The target is the Gfo/Idh/MocA-like oxidoreductase N-terminal domain-containing protein from Chloroflexota bacterium.

Target sequence: MLNVVLIGVGAVSKSHISAWLKQENARVIGVADFFADRAEAAAKFLGAEKWSDDYRDLIDSDDVDAVDICVTEAAHVDVATDAENAGKHILVEKPISTTLQMLI

Starting antibody Fv, numbered sequentially along each chain: VH: QVQLQQSGAEVKKPGSSVKVSCKASGGTFSDRIMSWVRQAPGQGLEWMGGILVIYGIANYAQKFQGRVTITADESTSTAYMELSSLRSEDTAVYYCAQQSDDSPAFAYWGKGTLVTVSS VL: SYVLTQPPSASGTPGQRVAISCSGSNSNEAIRVAHWYQQLPGAAPKLLIYSNNNRPSGVPDRFSGSNSGTSASLAISRLQSEDEADYYCAAFSNSLKGPVFGGGTKVTVL

All structures and outcomes here come from computation, not experiment.

Problem: In the starting design, our current lead, heavy-chain I57 in CDR-H2 rests against target K14, I17 and F45. Does I57S push predicted affinity up or down?

Solution: Down. The pose changes, and serine hydrogen-bonds to the backbone of target A41. It is probably too small and polar to replace isoleucine on this greasy patch.

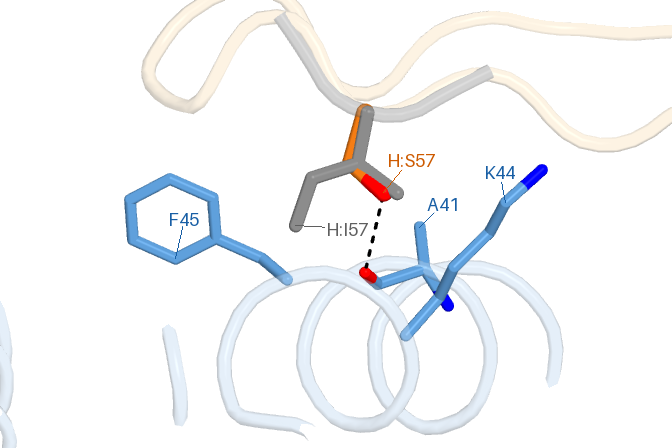
Heavy-chain I57S near target A41, K44 and F45, with the old binder laid onto the new pose (old side chain gray, new orange, target blue). Each close-up shows one of several predicted models, with close polar atoms joined by dashes; the discussion ignores those that don't recur across predictions.

Problem: Light-chain K97 in CDR-L3 touches target L21 and hydrogen-bonds to the backbone of Q23 and A26. How does modelled binding shift with heavy-chain I57V + light-chain K97R?

Solution: It shifts downward. Arginine keeps those bonds but trades target L21 for R27, while valine trades I17 for S18. Lost hydrophobic packing may explain this, though neither edit is isolated.

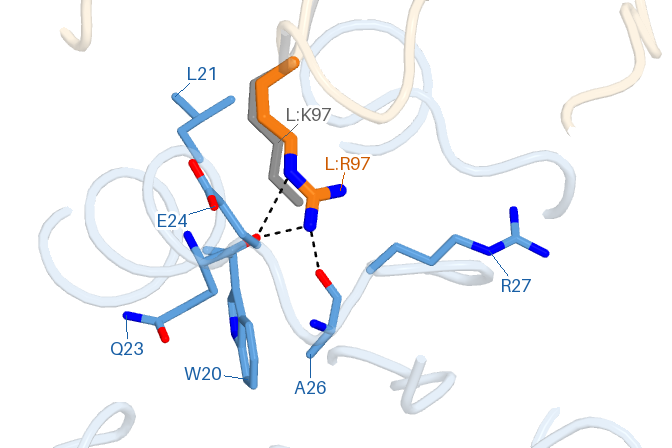
Light-chain K97R near target L21, Q23, A26 and R27.

Problem: In CDR-H1, heavy-chain D31 lies against the similarly charged target D37, and I33 contacts target K44 and F45. What's the predicted outcome of D31R + I33M?

Solution: No meaningful shift. Arginine forms a salt bridge with target D37 but approaches positive R38, and methionine keeps only F45. Gains and losses may cancel.

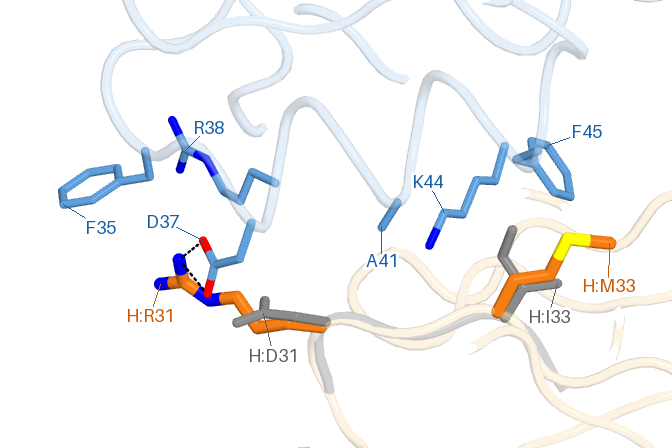
Heavy-chain D31R + I33M near target D37, R38, K44 and F45.

Problem: Would you expect heavy-chain I33E, beside target K44 and F45, to raise or lower affinity?

Solution: The prediction falls sharply, and no reliable pose emerges. Despite the nearby lysine, burying a charge against a phenyl ring is probably too costly.

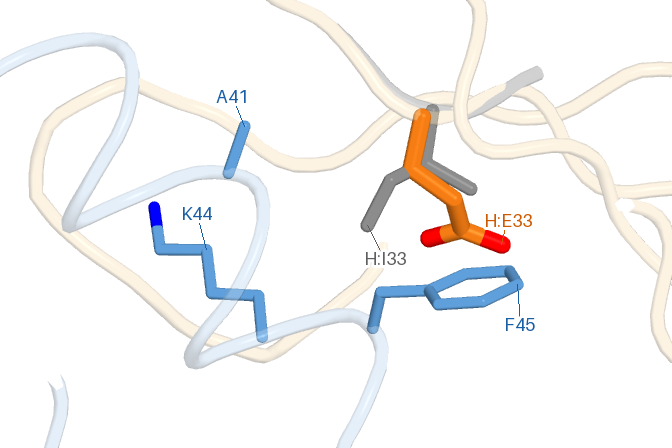
Heavy-chain I33E near target A41, K44 and F45.

Problem: Heavy-chain S103 in CDR-H3 makes a backbone hydrogen bond with target K44. How does computed binding shift, if at all, with S103N?

Solution: It hardly shifts. The bond persists, presumably because another small polar side chain leaves the backbone undisturbed.

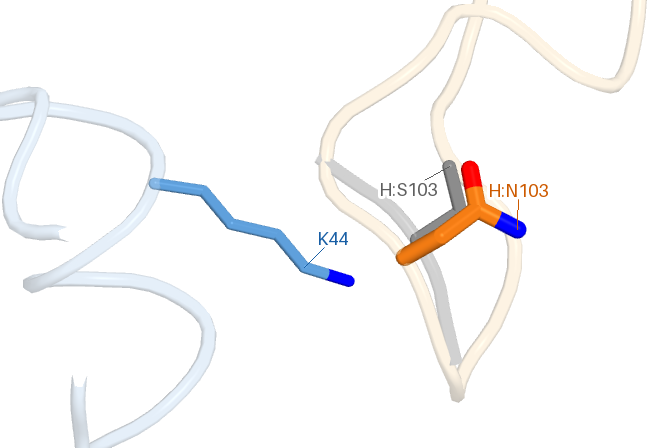
Heavy-chain S103N beside target K44.

Problem: Heavy-chain G50 grazes target F45, and light-chain F92 lies on target L46 and G47. What's the modelled outcome of heavy-chain G50F + light-chain F92L?

Solution: A large reduction, with no dependable pose. The added ring may crowd the interface, or the removed ring may be missed.

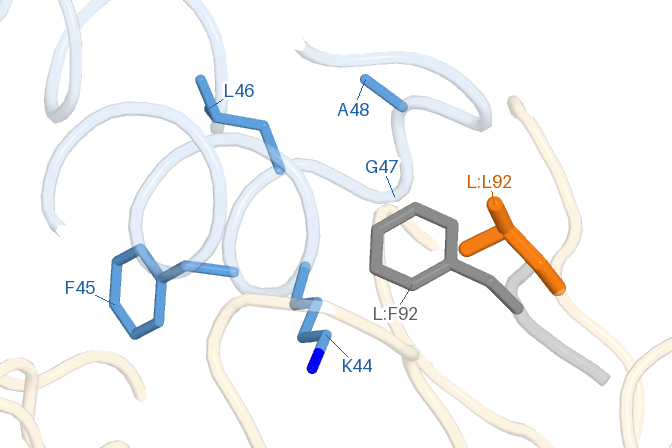
Light-chain F92L near target F45, L46 and G47, with the variant laid onto the earlier design's pose.

Problem: Heavy-chain L52 in CDR-H2 sits against target A41 and F45. Which way does L52S push predicted affinity?

Solution: Far down. The complex can no longer be modelled with confidence, which suggests that this helix face needs the hydrophobic cover leucine provides.

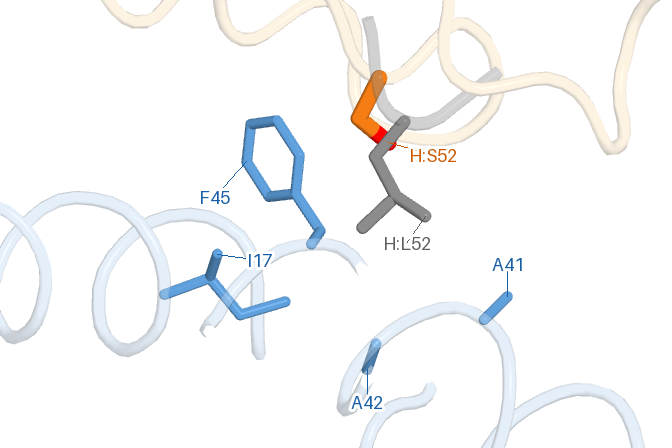
Heavy-chain L52S near target A41, A42 and F45.

Problem: Recall heavy-chain I57 on target K14, I17 and F45, heavy-chain S103 at K44, and light-chain K97 at L21, Q23 and A26. How does computed binding shift with heavy-chain I57L + S103M + light-chain K97M?

Solution: It shifts steeply downward. Leucine trades target K14 for S18, and heavy-chain M103 keeps its backbone bond. Light-chain M97 cannot make lysine's hydrogen bonds, and light-chain N94 loses its bond to target A26. This unfastened edge is one plausible cause.

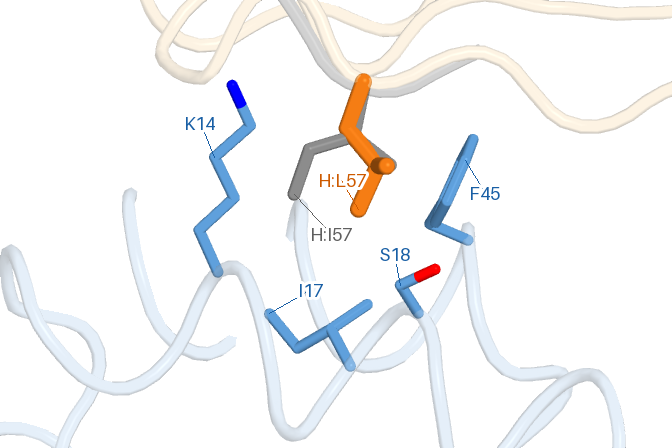
Heavy-chain I57L near target K14, I17, S18 and F45.

Problem: In CDR-H3, heavy-chain Q99 leans on target K44, while A105 has no consistent target contact. What's the predicted outcome of Q99D + A105G?

Solution: An improvement, and both edits enter the current lead. Aspartate adds a salt bridge to target K44, although heavy-chain D31 and I54 lose their packing on D37 and R38. Charge pairing is the likely gain, but glycine could help by changing the loop's flexibility.

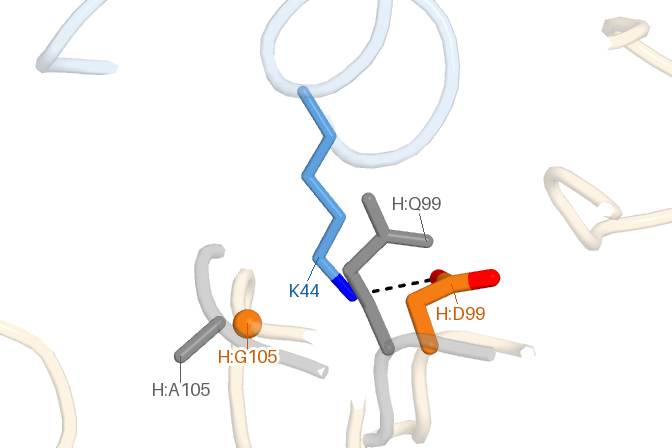
Heavy-chain Q99D + A105G with target K44.

Problem: Return to heavy-chain S103 and its backbone bond with target K44. Does S103F move modelled affinity up or down?

Solution: Far down. The bond disappears, and phenylalanine only brushes the lysine. Since asparagine is tolerated, a bulky ring probably displaces the loop.

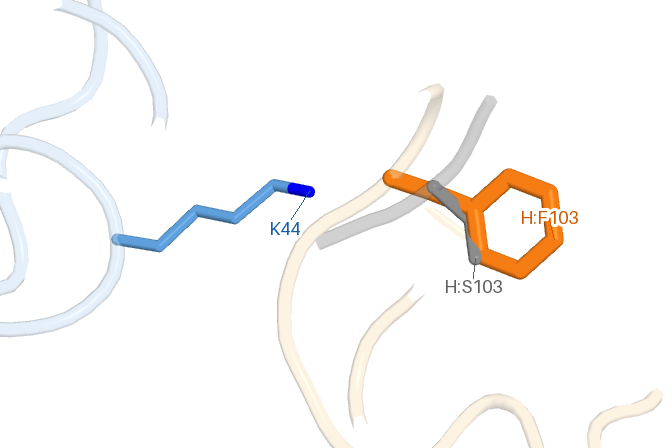
Heavy-chain S103F beside target K44.

Problem: Heavy-chain I51 scarcely reaches target F45, and light-chain F92 covers target L46 and G47. How does predicted binding shift with heavy-chain I51M + light-chain F92S?

Solution: It shifts far downward, leaving no credible pose. Both variants that shrink light-chain F92 fare this way, implicating its ring, although each carries another edit.

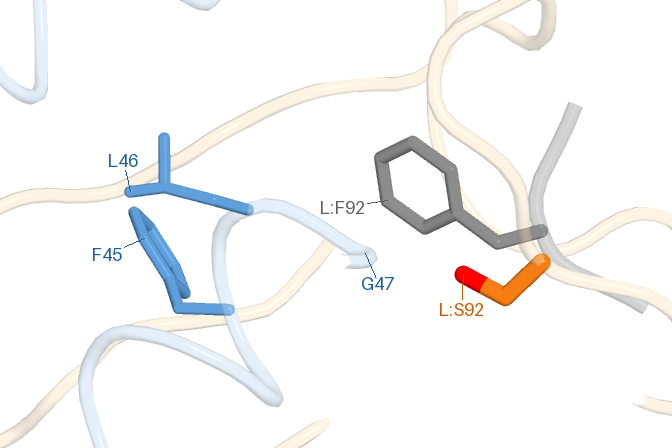
Light-chain F92S near target F45, L46 and G47, with the variant laid onto the earlier design's pose.

Problem: What's the computed outcome of heavy-chain I51V alone, at that glancing contact with target F45?

Solution: No meaningful shift. Valine is just as peripheral, so the missing methyl group probably matters little.

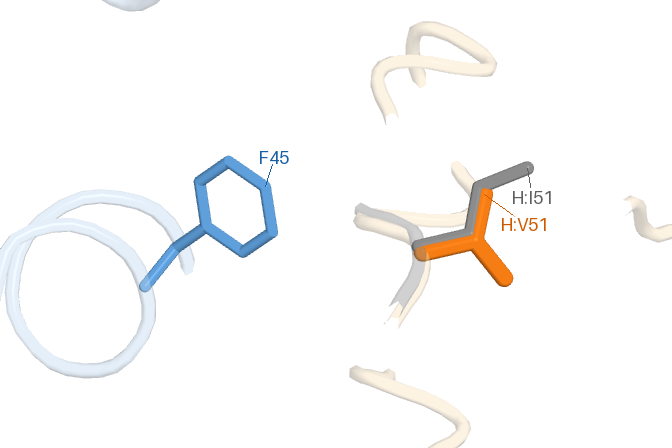
Heavy-chain I51V near target F45.

Problem: Heavy-chain D31 still sits near the negative charge of target D37. Which way would you expect D31N to push affinity?

Solution: Up, in the prediction, and the edit joins the current lead. Asparagine hydrogen-bonds to target D37 and packs against D37 and R38, while heavy-chain Y55 gains a bond to the backbone of target A11. Unlike aspartate or arginine, a neutral amide repels neither charged neighbour, which likely explains the gain.

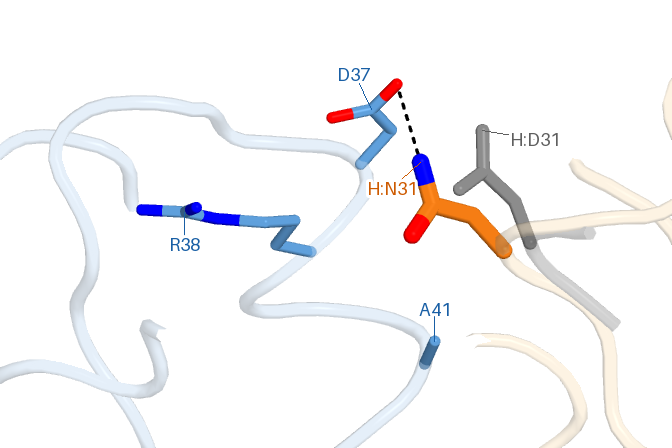
Heavy-chain D31N near target D37, R38 and A41.

Problem: Heavy-chain L52 contacts target A41 and F45, heavy-chain P104 touches K44, and light-chain K97 bonds to the backbone of Q23 and A26. How does modelled binding shift with heavy-chain L52Y + P104R + light-chain K97F?

Solution: It shifts sharply downward. Tyrosine adds target A42, arginine reaches W51 and the A48 backbone, and phenylalanine spreads over L21 through E24. Yet lysine's hydrogen bonds vanish, as do those from heavy-chain N31 to target D37 and heavy-chain Y55 to target A11. The extra bulk may unseat these polar anchors.

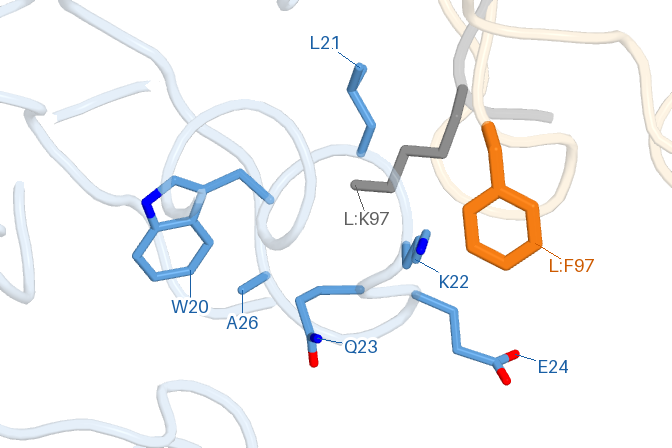
Light-chain K97F near target L21, K22, Q23, E24 and A26.

Problem: Heavy-chain I33 contacts target K44 and F45, heavy-chain Y55 hydrogen-bonds to the backbone of V9, G10 and A11, and light-chain F92 lies on L46 and G47. What's the predicted outcome of heavy-chain I33V + Y55F + light-chain F92W?

Solution: An improvement, and all three enter the current lead. Valine keeps both contacts. Phenylalanine gives up the hydroxyl's bonds but packs against target V9, G10, K14 and I17, while tryptophan extends its reach to L21 and F45. Broader hydrophobic coverage is a plausible reason, though no edit can be credited alone.

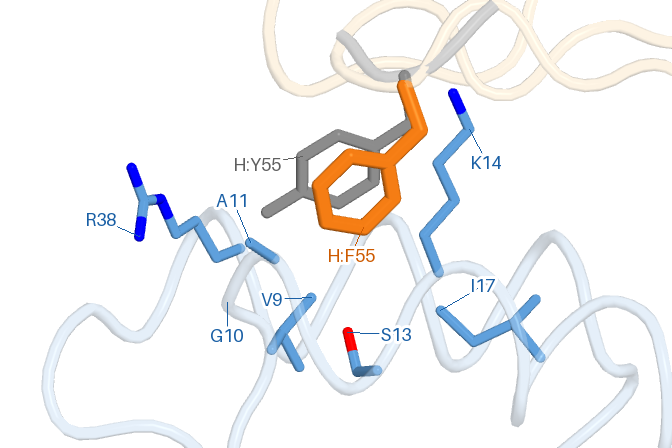
Heavy-chain Y55F near target V9, G10, A11, K14 and I17.

The best design overall carries heavy-chain D31N + I33V + Y55F + Q99D + A105G and light-chain F92W. It has a confidently modelled interface and is predicted to bind far better than the start.

Final sequence: VH: QVQLQQSGAEVKKPGSSVKVSCKASGGTFSNRVMSWVRQAPGQGLEWMGGILVIFGIANYAQKFQGRVTITADESTSTAYMELSSLRSEDTAVYYCAQDSDDSPGFAYWGKGTLVTVSS VL: SYVLTQPPSASGTPGQRVAISCSGSNSNEAIRVAHWYQQLPGAAPKLLIYSNNNRPSGVPDRFSGSNSGTSASLAISRLQSEDEADYYCAAWSNSLKGPVFGGGTKVTVL

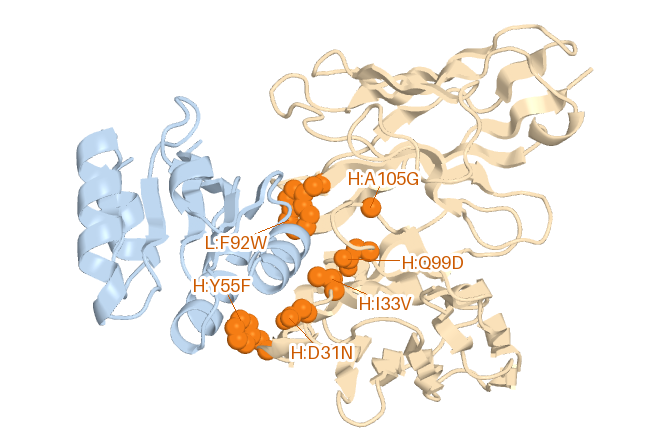
The whole final complex, with the target pale blue, the binder pale orange and side chains that differ from the start as orange spheres.

What, then, does this target want? The predictions favor hydrophobic cover around target F45 and neighbouring I17, L21 and A41. That means a modest nonpolar side chain at heavy-chain 33, leucine at 52, isoleucine at 57, and aromatic rings at heavy-chain 55 and light-chain 92.

Around that core, they favor matched polar groups: a neutral amide at heavy-chain 31 for target D37 and R38, aspartate at heavy-chain 99 for target K44, a small polar residue at heavy-chain 103, and lysine at light-chain 97 for the backbone of target Q23 and A26.

They argue against a negative charge at heavy-chain 33, serine at 52 or 57, and a bulky ring at 103. Less certainly, because these edits come in combinations, they discourage shrinking light-chain 92 or making light-chain 97 nonpolar.